Substitutions in a minibinder against a Toprim domain-containing protein

The target was a Toprim domain-containing protein from Sulfoacidibacillus, possibly a single domain of it.

Target sequence: MHSVIIVEGKHDKERLSPLVNAETVILCTYGIPTHDHLMELKTTIGDAQVYIFTDHDRAGRRIRGILNEEFPDAVHLHTKAEYGGVENTPLVYLTHILERYELLAETNERHM

Starting minibinder sequence: NILAEANEKLSDGDRRFFVTSLRAAAIYIEKKTAGASREVYISKAKAKRKLAREVLEKLAKGELTEDDVIAEFDKFIKELQ

Modelled complex:
């Protein structure tokens, strides 16, 4: 089973990377994706379940719309607007989002 | 065992929220102590358990909001760095 989270940039990816499980890949659009970049994303993603996790600002909403057209079955993840984007969202809050969708890295119960 | 205490002392909703927040701290300790000595790991794990017991007690008394729990554990994670 393979999951892909699509975020805007490398700082978003860096924020999420410690938290995701081994079956989840994080891909970046690096701004508004070109047609060629969208085709590359589609090839990399294949049949994976897509999660769109862009910011609530104007650019993030535009990117989310473009991605939704290409991946209409994608799940949409949201942070709170007051946090100022995925890269600034509290790690514990991100943990709750990821746990809800079974994307969270495993922990050994004895280490809890 | 803190998980057993949470099951006994908290409502189902509070328990799930507490346990998930605690997982964030556990994930970060594992990441930050990879390659470190056993003593460094034990020190961080001990500090986590102390915070977890404090948060659990306050949650059981209804003294913390979900945002408070997030803030407490996020502060702990930032201090690991």
């Amino acid at each position: 089973m393979h999951s892909v989270i699509i975020v805007e940039g490398k700082h978003d990816k860096e924020r999420l990377s410690p938290l995701v499980n081994a079956e989840t890949v994080i891909l970046c659009t690096y701004g508004i994706p070109t047609h060629d970049h969208l085709m590359e994303l589609k090839t990399t993603i294949g049949d994976a379940q897509v999660y769109i996790f862009t910011d609530h600002d104007r650019a993030g909403r535009r990117i989310r719309g473009i991605l939704n057209e290409e991946f209409p079955d994608a799940v949409h993840l949201h942070t709170k607007a007051e946090y100022g984007g995925v890269e600034n969202t509290p790690l514990v809050y991100l943990t709750h989002i990821l746990e809800r969708y079974e994307l969270l890295a495993e922990t050994n119960e004895r280490h809890m | 065992n803190i998980l057993a205490e949470a099951n006994e002392k908290l409502s189902d909703g509070d328990r799930r929220f507490f346990v998930t927040s605690l997982r964030a701290a556990a994930i970060y300790i594992e990441k930050k102590t990879a390659g470190a000595s056993r003593e460094v790991y034990i020190s961080k794990a001990k500090a986590k358990r102390k915070l977890a017991r404090e948060v659990l007690e306050k949650l059981a008394k209804g003294e913390l909001t979900e945002d408070d729990v997030i803030a407490e554990f996020d502060k702990f994670i930032k201090e690991l760095q």

Every structure and binding outcome here is a prediction, with no affinity measurement behind it.

1. Changing Thr20 to Ala, in the binder's second helix, gave a far poorer predicted binder than the starting design. Threonine had rested against the target's Thr95, His96 and Glu99, whereas alanine fell short of Glu99. Binder Ser21 also lost its hydrogen bond to target His96, as did binder Arg23 to the backbone of target Ala105. A new salt bridge from Arg23 to target Glu99 apparently could not compensate.

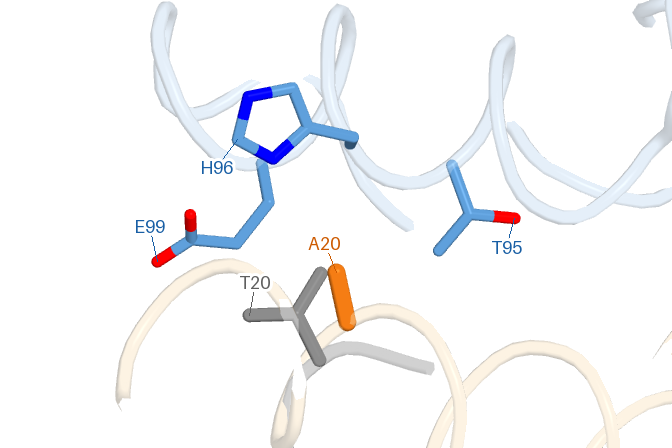
Thr20 to Ala beside target Thr95, His96 and Glu99, with the old side chain gray, the new one orange and the target's residues blue. Here and below, any dashes link polar atoms that lie close in one sampled model; some don't hold up in repeat predictions, and the text doesn't count them.

2. With Ala26 to Gln, also in helix 2, the variant was predicted to bind better and became the running best. Alanine had only grazed the target's Thr107, His111 and Met112, while the longer glutamine lay against them. Filling that gap probably outweighed the loss of a hydrogen bond between binder Glu30 and target His111.

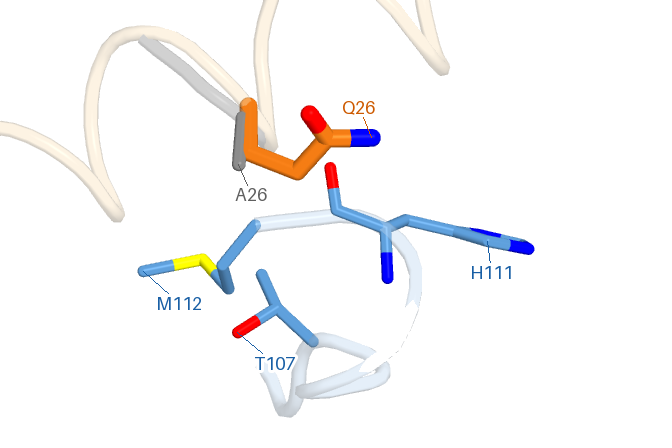
Ala26 to Gln, with target Thr107, His111 and Met112.

3. Ile77 to Val, in helix 4, made binding less likely by the model, and was dropped. Isoleucine had only brushed the target's Leu91 and Val92, yet the smaller valine packed against Leu91. Binder Phe73 also gained contact with target Val92, while binder Leu3 left target Glu109. These shifts did not clearly explain the decline.

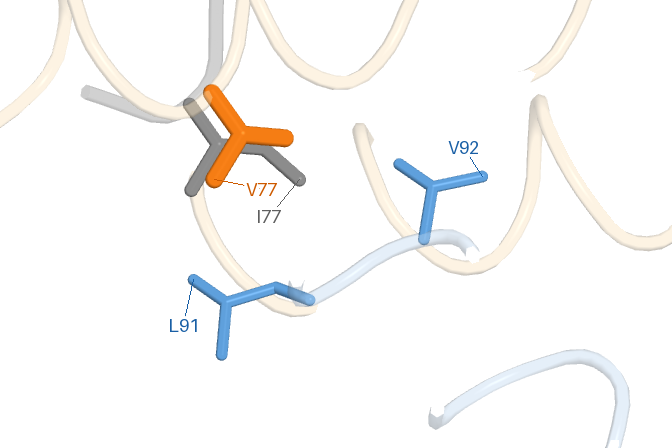
Ile77 to Val near target Leu91 and Val92.

4. The variant carrying Ile27 to Thr, in helix 2, was predicted to bind much worse than the running best. Isoleucine had nestled against the target's Leu19, Leu104 and Thr107, but threonine made only glancing contact with Pro18, Leu19 and Thr107. Binder Tyr28 also came away from target Pro18 and Leu19, and binder Asp74 lost its hydrogen bond to the backbone of target Leu91. A smaller, more polar side chain probably left this greasy patch underfilled.

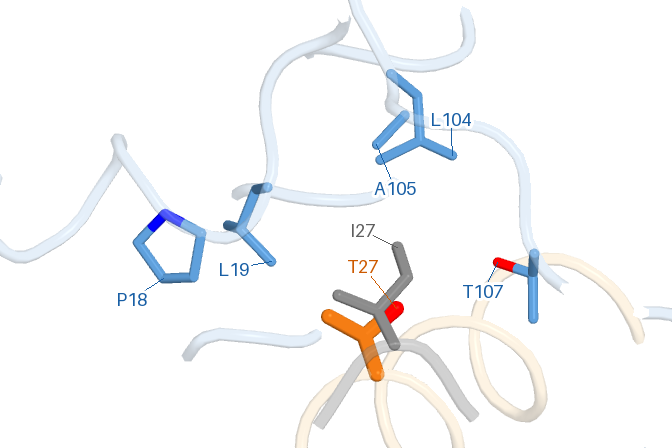
Ile27 to Thr among target Pro18, Leu19, Leu104, Ala105 and Thr107.

5. Asp74 to Glu, in helix 4, produced a better predicted binder and joined Gln26 in the running best. Aspartate had touched the target's Pro90 and hydrogen-bonded to the backbone of Leu91. Glutamate kept these contacts, packed against Leu91, and added a salt bridge to target Arg15 and a hydrogen bond to the backbone of Val92. The extra methylene group seemed to carry the same negative charge to a better position.

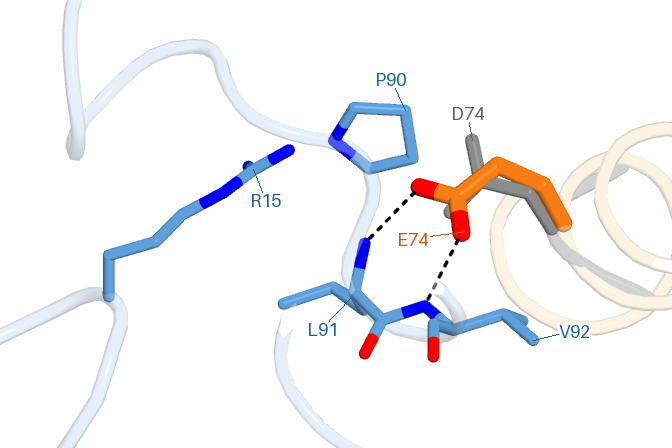
Asp74 to Glu, with target Arg15, Pro90, Leu91 and Val92.

6. Predicted binding was essentially unchanged by Leu3 to Ile, in helix 1, so leucine stayed. Both isomers leaned on the target's Met112, suggesting that this hydrophobic contact cared little about where the side chain branched.

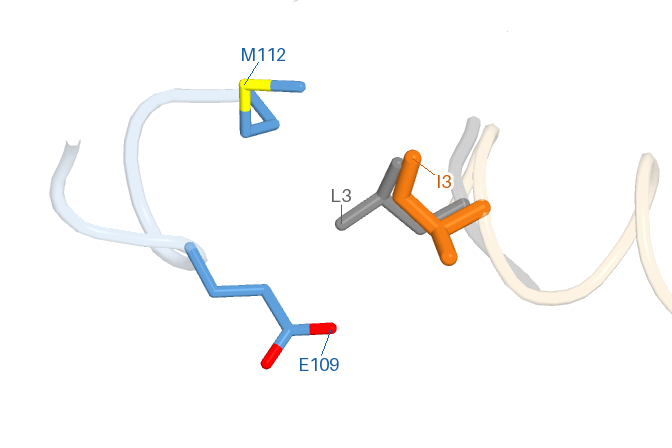
Leu3 to Ile near target Glu109 and Met112.

7. Thr20 to Ala, now in the design with Gln26 and Glu74, was predicted to bind far worse than the running best. Of threonine's target partners, Thr95, His96 and Glu99, alanine kept only His96. Binder Phe17 and Ser21 both lost their hold on that histidine, and the salt bridge from binder Asp67 to target Lys80 broke. Threonine probably helped seat the surrounding stretch of helix 2.

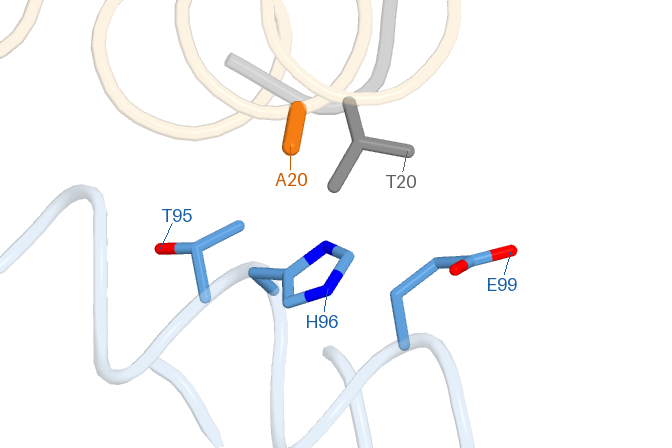
Thr20 to Ala, with target Thr95, His96 and Glu99.

8. By the model, Phe73 to Tyr in helix 4 left the variant much less likely to bind, and it was set aside. Phenylalanine had scarcely reached the target's Val92, while tyrosine pressed against it. Binder Ile70 and Ile77 gained packing too, but binder Glu74 lost its packing on target Leu91 and its hydrogen bond to the Val92 backbone. The added hydroxyl may have disturbed that neighboring glutamate, at a cost that extra packing did not repay.

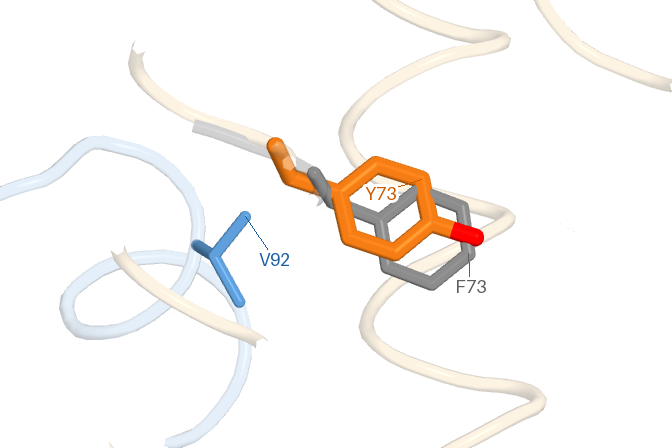
Phe73 to Tyr beside target Val92.

9. Replacing Ile70 with Lys, in helix 4, gave a far poorer predicted binder, and isoleucine was retained. It had sat against the target's Val92. The model could not place the lysine variant reliably, so its contacts were unknown. One plausible cause was the cost of putting a positive charge against a nonpolar surface.

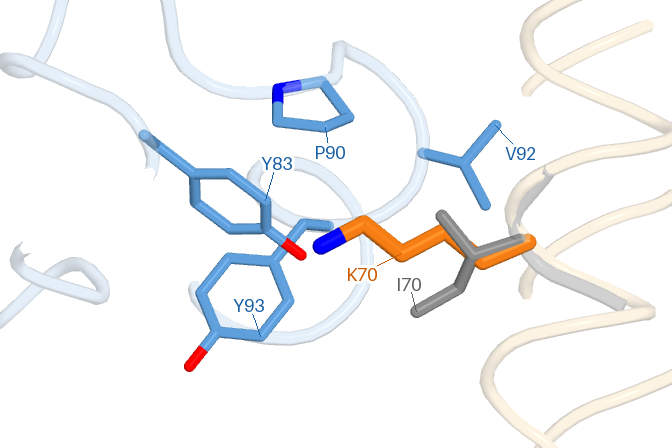
Ile70 to Lys, with the variant laid onto the earlier design's pose near target Tyr83, Pro90, Val92 and Tyr93.

10. Arg23 to Asp, in helix 2, was predicted to bind much worse and was not kept. Arginine had stretched along the target's Leu104 and Met112 and hydrogen-bonded to the backbone of Ala105. Aspartate instead touched and hydrogen-bonded to target His111. Binder Leu22 and Gln26 lost target Met112, and binder Lys48 lost its bond to the His111 backbone, although binder Glu30 found target Thr107 and Asn108. A short acid probably could replace neither arginine's reach nor its ability to donate a hydrogen bond.

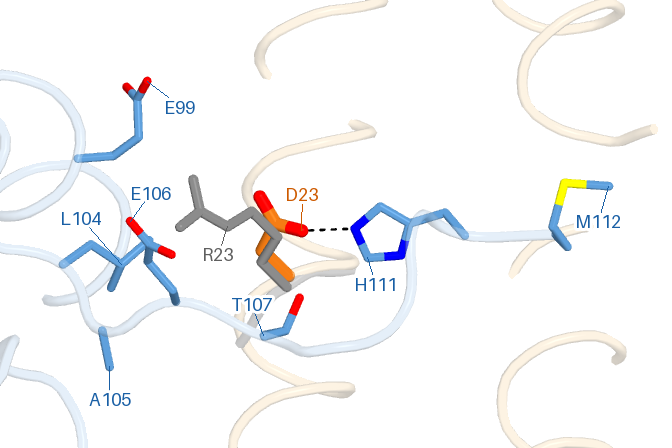
Arg23 to Asp amid target Glu99, Leu104, Ala105, Thr107, His111 and Met112.

11. The substitution Tyr28 to Met, in helix 2, made binding more likely by the model and was added to the running best. Tyrosine had covered the target's Pro18, Leu19 and Leu91. Methionine kept Pro18 and Leu91 but gave up Leu19, while binder Ile77 settled against Leu91. A slimmer nonpolar side chain may have fitted this patch more comfortably than the bulky phenol ring.

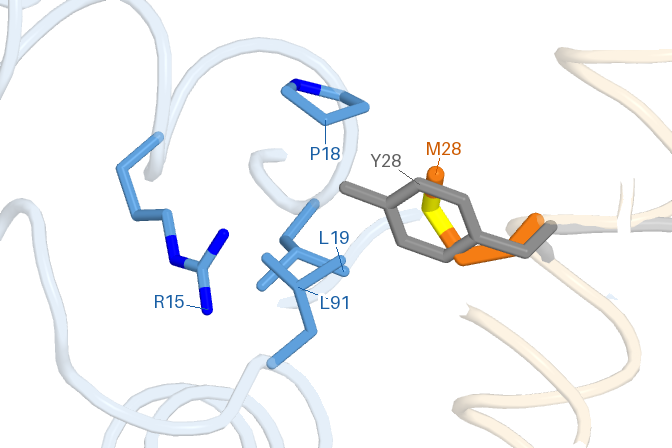
Tyr28 to Met, with target Arg15, Pro18, Leu19 and Leu91.

12. After Gln26 to Tyr, the variant was predicted to bind about as well as the running best, which kept glutamine. Both side chains lay against the target's Thr107, His111 and Met112. Binder Arg23 gained packing and a hydrogen bond with Thr107, while binder Leu3 left Met112. Taken with the earlier alanine, this suggested that reaching the target's loop mattered more than the particular chemistry.

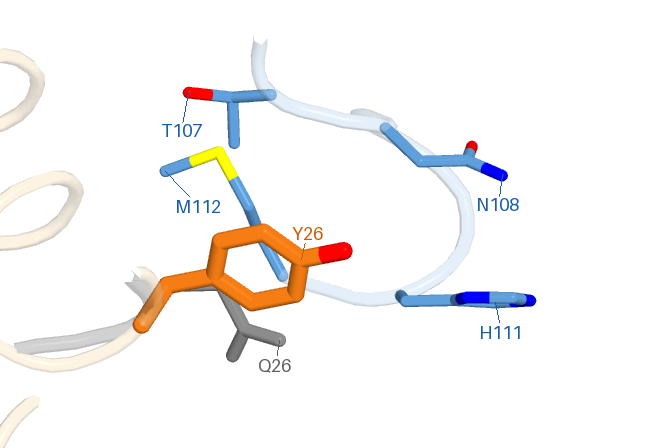
Gln26 to Tyr beside target Thr107, Asn108, His111 and Met112.

13. Ile70 to Met made a neither better nor poorer predicted binder, and was not adopted. Isoleucine had by now contacted the target's Pro90 and Val92, whereas methionine kept Val92 and traded Pro90 for Tyr93 and His96. The salt bridge from binder Asp67 to target Lys80 disappeared, as did binder Ile77's contact with target Leu91. Since a long, uncharged side chain was tolerated, lysine's difficulty more likely lay in its charge than its length.

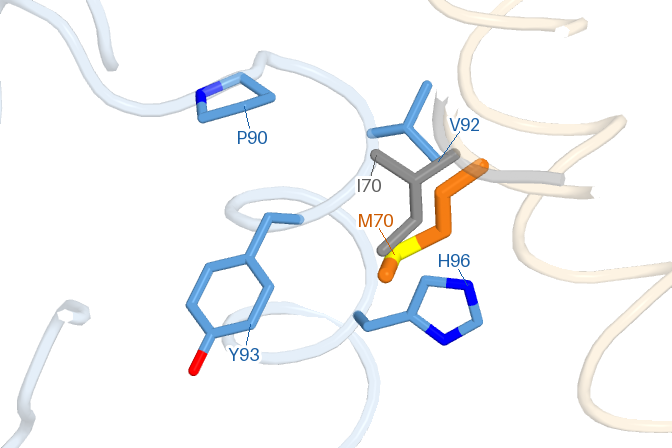
Ile70 to Met, with target Pro90, Val92, Tyr93 and His96.

14. Lengthening Asp67 to Glu, in helix 4, left the modelled likelihood of binding about level, so aspartate remained. Either acid formed a salt bridge with the target's Lys80, but glutamate also came close to the like-charged target Glu82. Unlike at binder position 74, the extra reach found no new favorable partner.

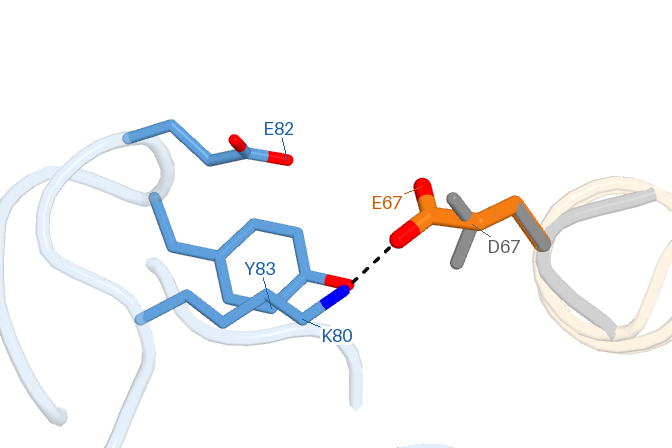
Asp67 to Glu near target Lys80, Glu82 and Tyr83.

15. With Phe17 to Thr, in helix 2, the design became a much poorer predicted binder and was discarded. The phenyl ring had rested on the target's His96, whereas threonine made no lasting contact with the target. Binder Arg16 moved onto His96, and binder Thr20 and Arg23 made polar contacts with target Glu99. However, the hydrogen bonds from binder Ser21 to His96 and from Arg23 to the target's Ala105 backbone were lost. The ring probably helped hold this end of the helix in place.

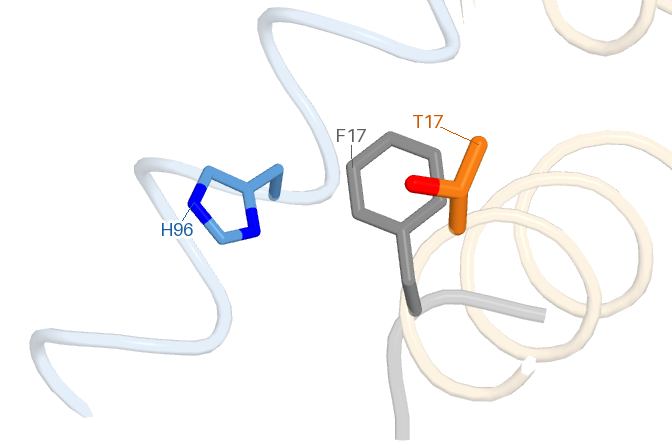
Phe17 to Thr beside target His96.

16. Met28 to Ile was predicted to bind much as the running best did, and methionine was kept. Each packed against the target's Pro18 and Leu91. Because branched isoleucine matched flexible methionine, the earlier gain over tyrosine probably reflected moderate size and nonpolar character more than anything special about sulfur.

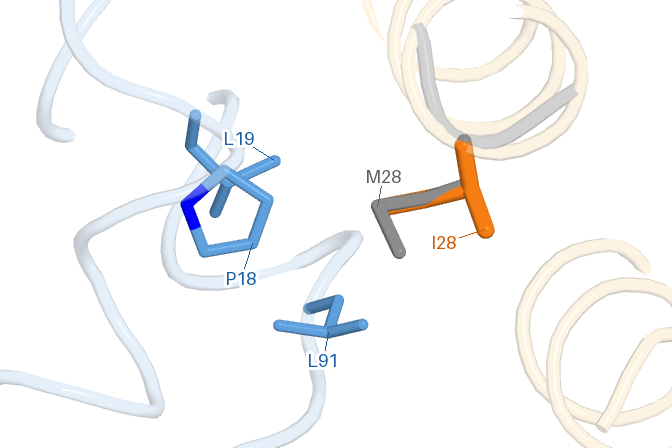
Met28 to Ile, with target Pro18, Leu19 and Leu91.

17. The Ile70 to Arg variant was far less likely to bind, by the model, and the running best stood. Isoleucine had packed on the target's Pro90 and Val92, but with arginine no dependable arrangement of the complex emerged. Together with lysine and methionine, this pointed to positive charge as the problem, perhaps aggravated by the nearby target Lys80.

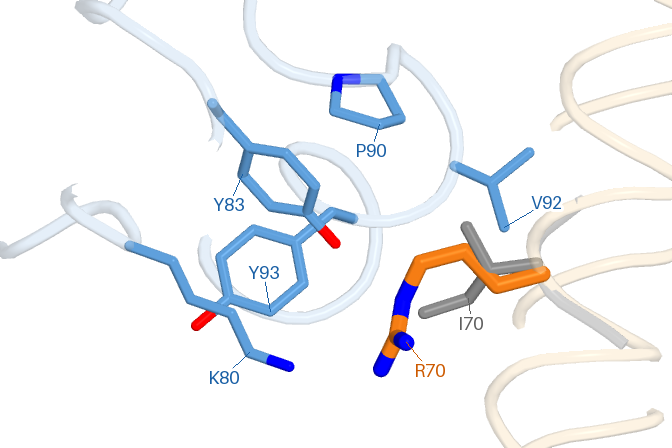
Ile70 to Arg, with the variant laid onto the earlier design's pose near target Lys80, Tyr83, Pro90, Val92 and Tyr93.

18. Swapping Lys31 to Phe, in helix 2, made little difference to predicted binding, and lysine stayed. Both touched the target's Pro18. Lysine's hydrocarbon stem presumably served as well as an aromatic ring, and its charge appeared dispensable.

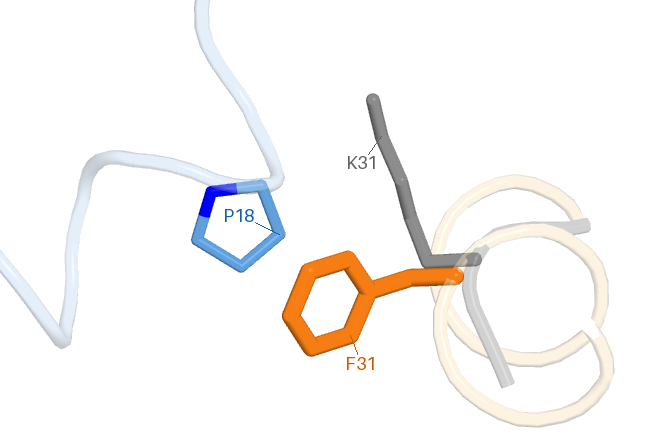
Lys31 to Phe beside target Pro18.

19. Thr20 to Ala, this time with Met28 also present, gave a far poorer predicted binder and was rejected. Alanine touched only the target's His96, giving up Thr95 and Glu99. Binder Phe17 slipped off His96, and binder Arg23 exchanged its bond to the target's Ala105 backbone for a salt bridge with Glu99. In every background tested, this substitution also cost binder Ser21 its hydrogen bond to His96, supporting the idea that threonine steadied its neighbors.

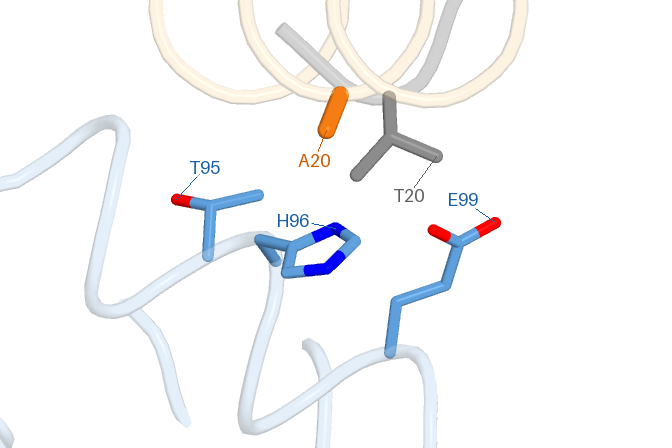
Thr20 to Ala near target Thr95, His96 and Glu99.

The best design overall was variant 11, carrying Ala26 to Gln, Asp74 to Glu and Tyr28 to Met. It was predicted to bind far better than the starting design, and its interface was modelled with confidence.

Final minibinder sequence: NILAEANEKLSDGDRRFFVTSLRAAQIMIEKKTAGASREVYISKAKAKRKLAREVLEKLAKGELTEDDVIAEFEKFIKELQ

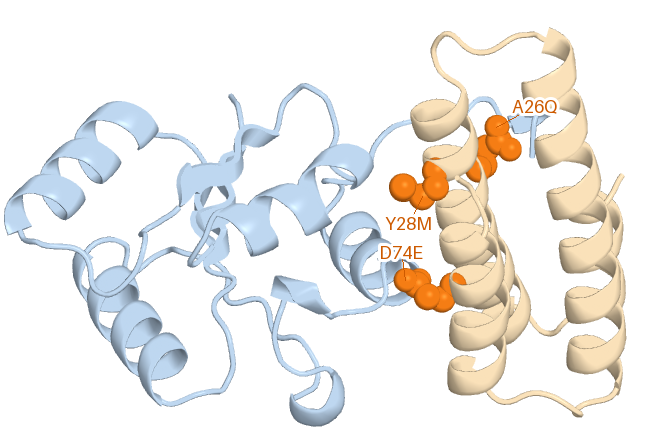
The final complex, with the target pale blue, the binder pale orange and the side chains that differ from the start as orange spheres.

Against this target, the predictions favored an interface carried mainly by binder helices 2 and 4. On helix 2, they favored the ring of Phe17 and the branched side chain of Thr20 around target His96, where binder Ser21 supplied a hydrogen bond. They also favored the long Arg23 reaching the target's Ala105 backbone, and the hydrophobic Ile27 against target Leu19 and Leu104. Binder position 26 did best with enough length to meet target Thr107, His111 and Met112, as glutamine or tyrosine, and position 28 with a medium nonpolar residue, methionine or isoleucine, against target Pro18 and Leu91.

On helix 4, the predictions favored glutamate at 74, reaching target Arg15 and the backbone of Leu91 and Val92, together with isoleucine or methionine at 70, phenylalanine at 73 and isoleucine at 77. Binder positions 3, 31 and 67 tolerated the alternatives tried. The changes to avoid, by the model, were shortening the side chains at 17, 20, 23, 27 or 77, adding a hydroxyl to the ring at 73, and placing a positive charge at 70.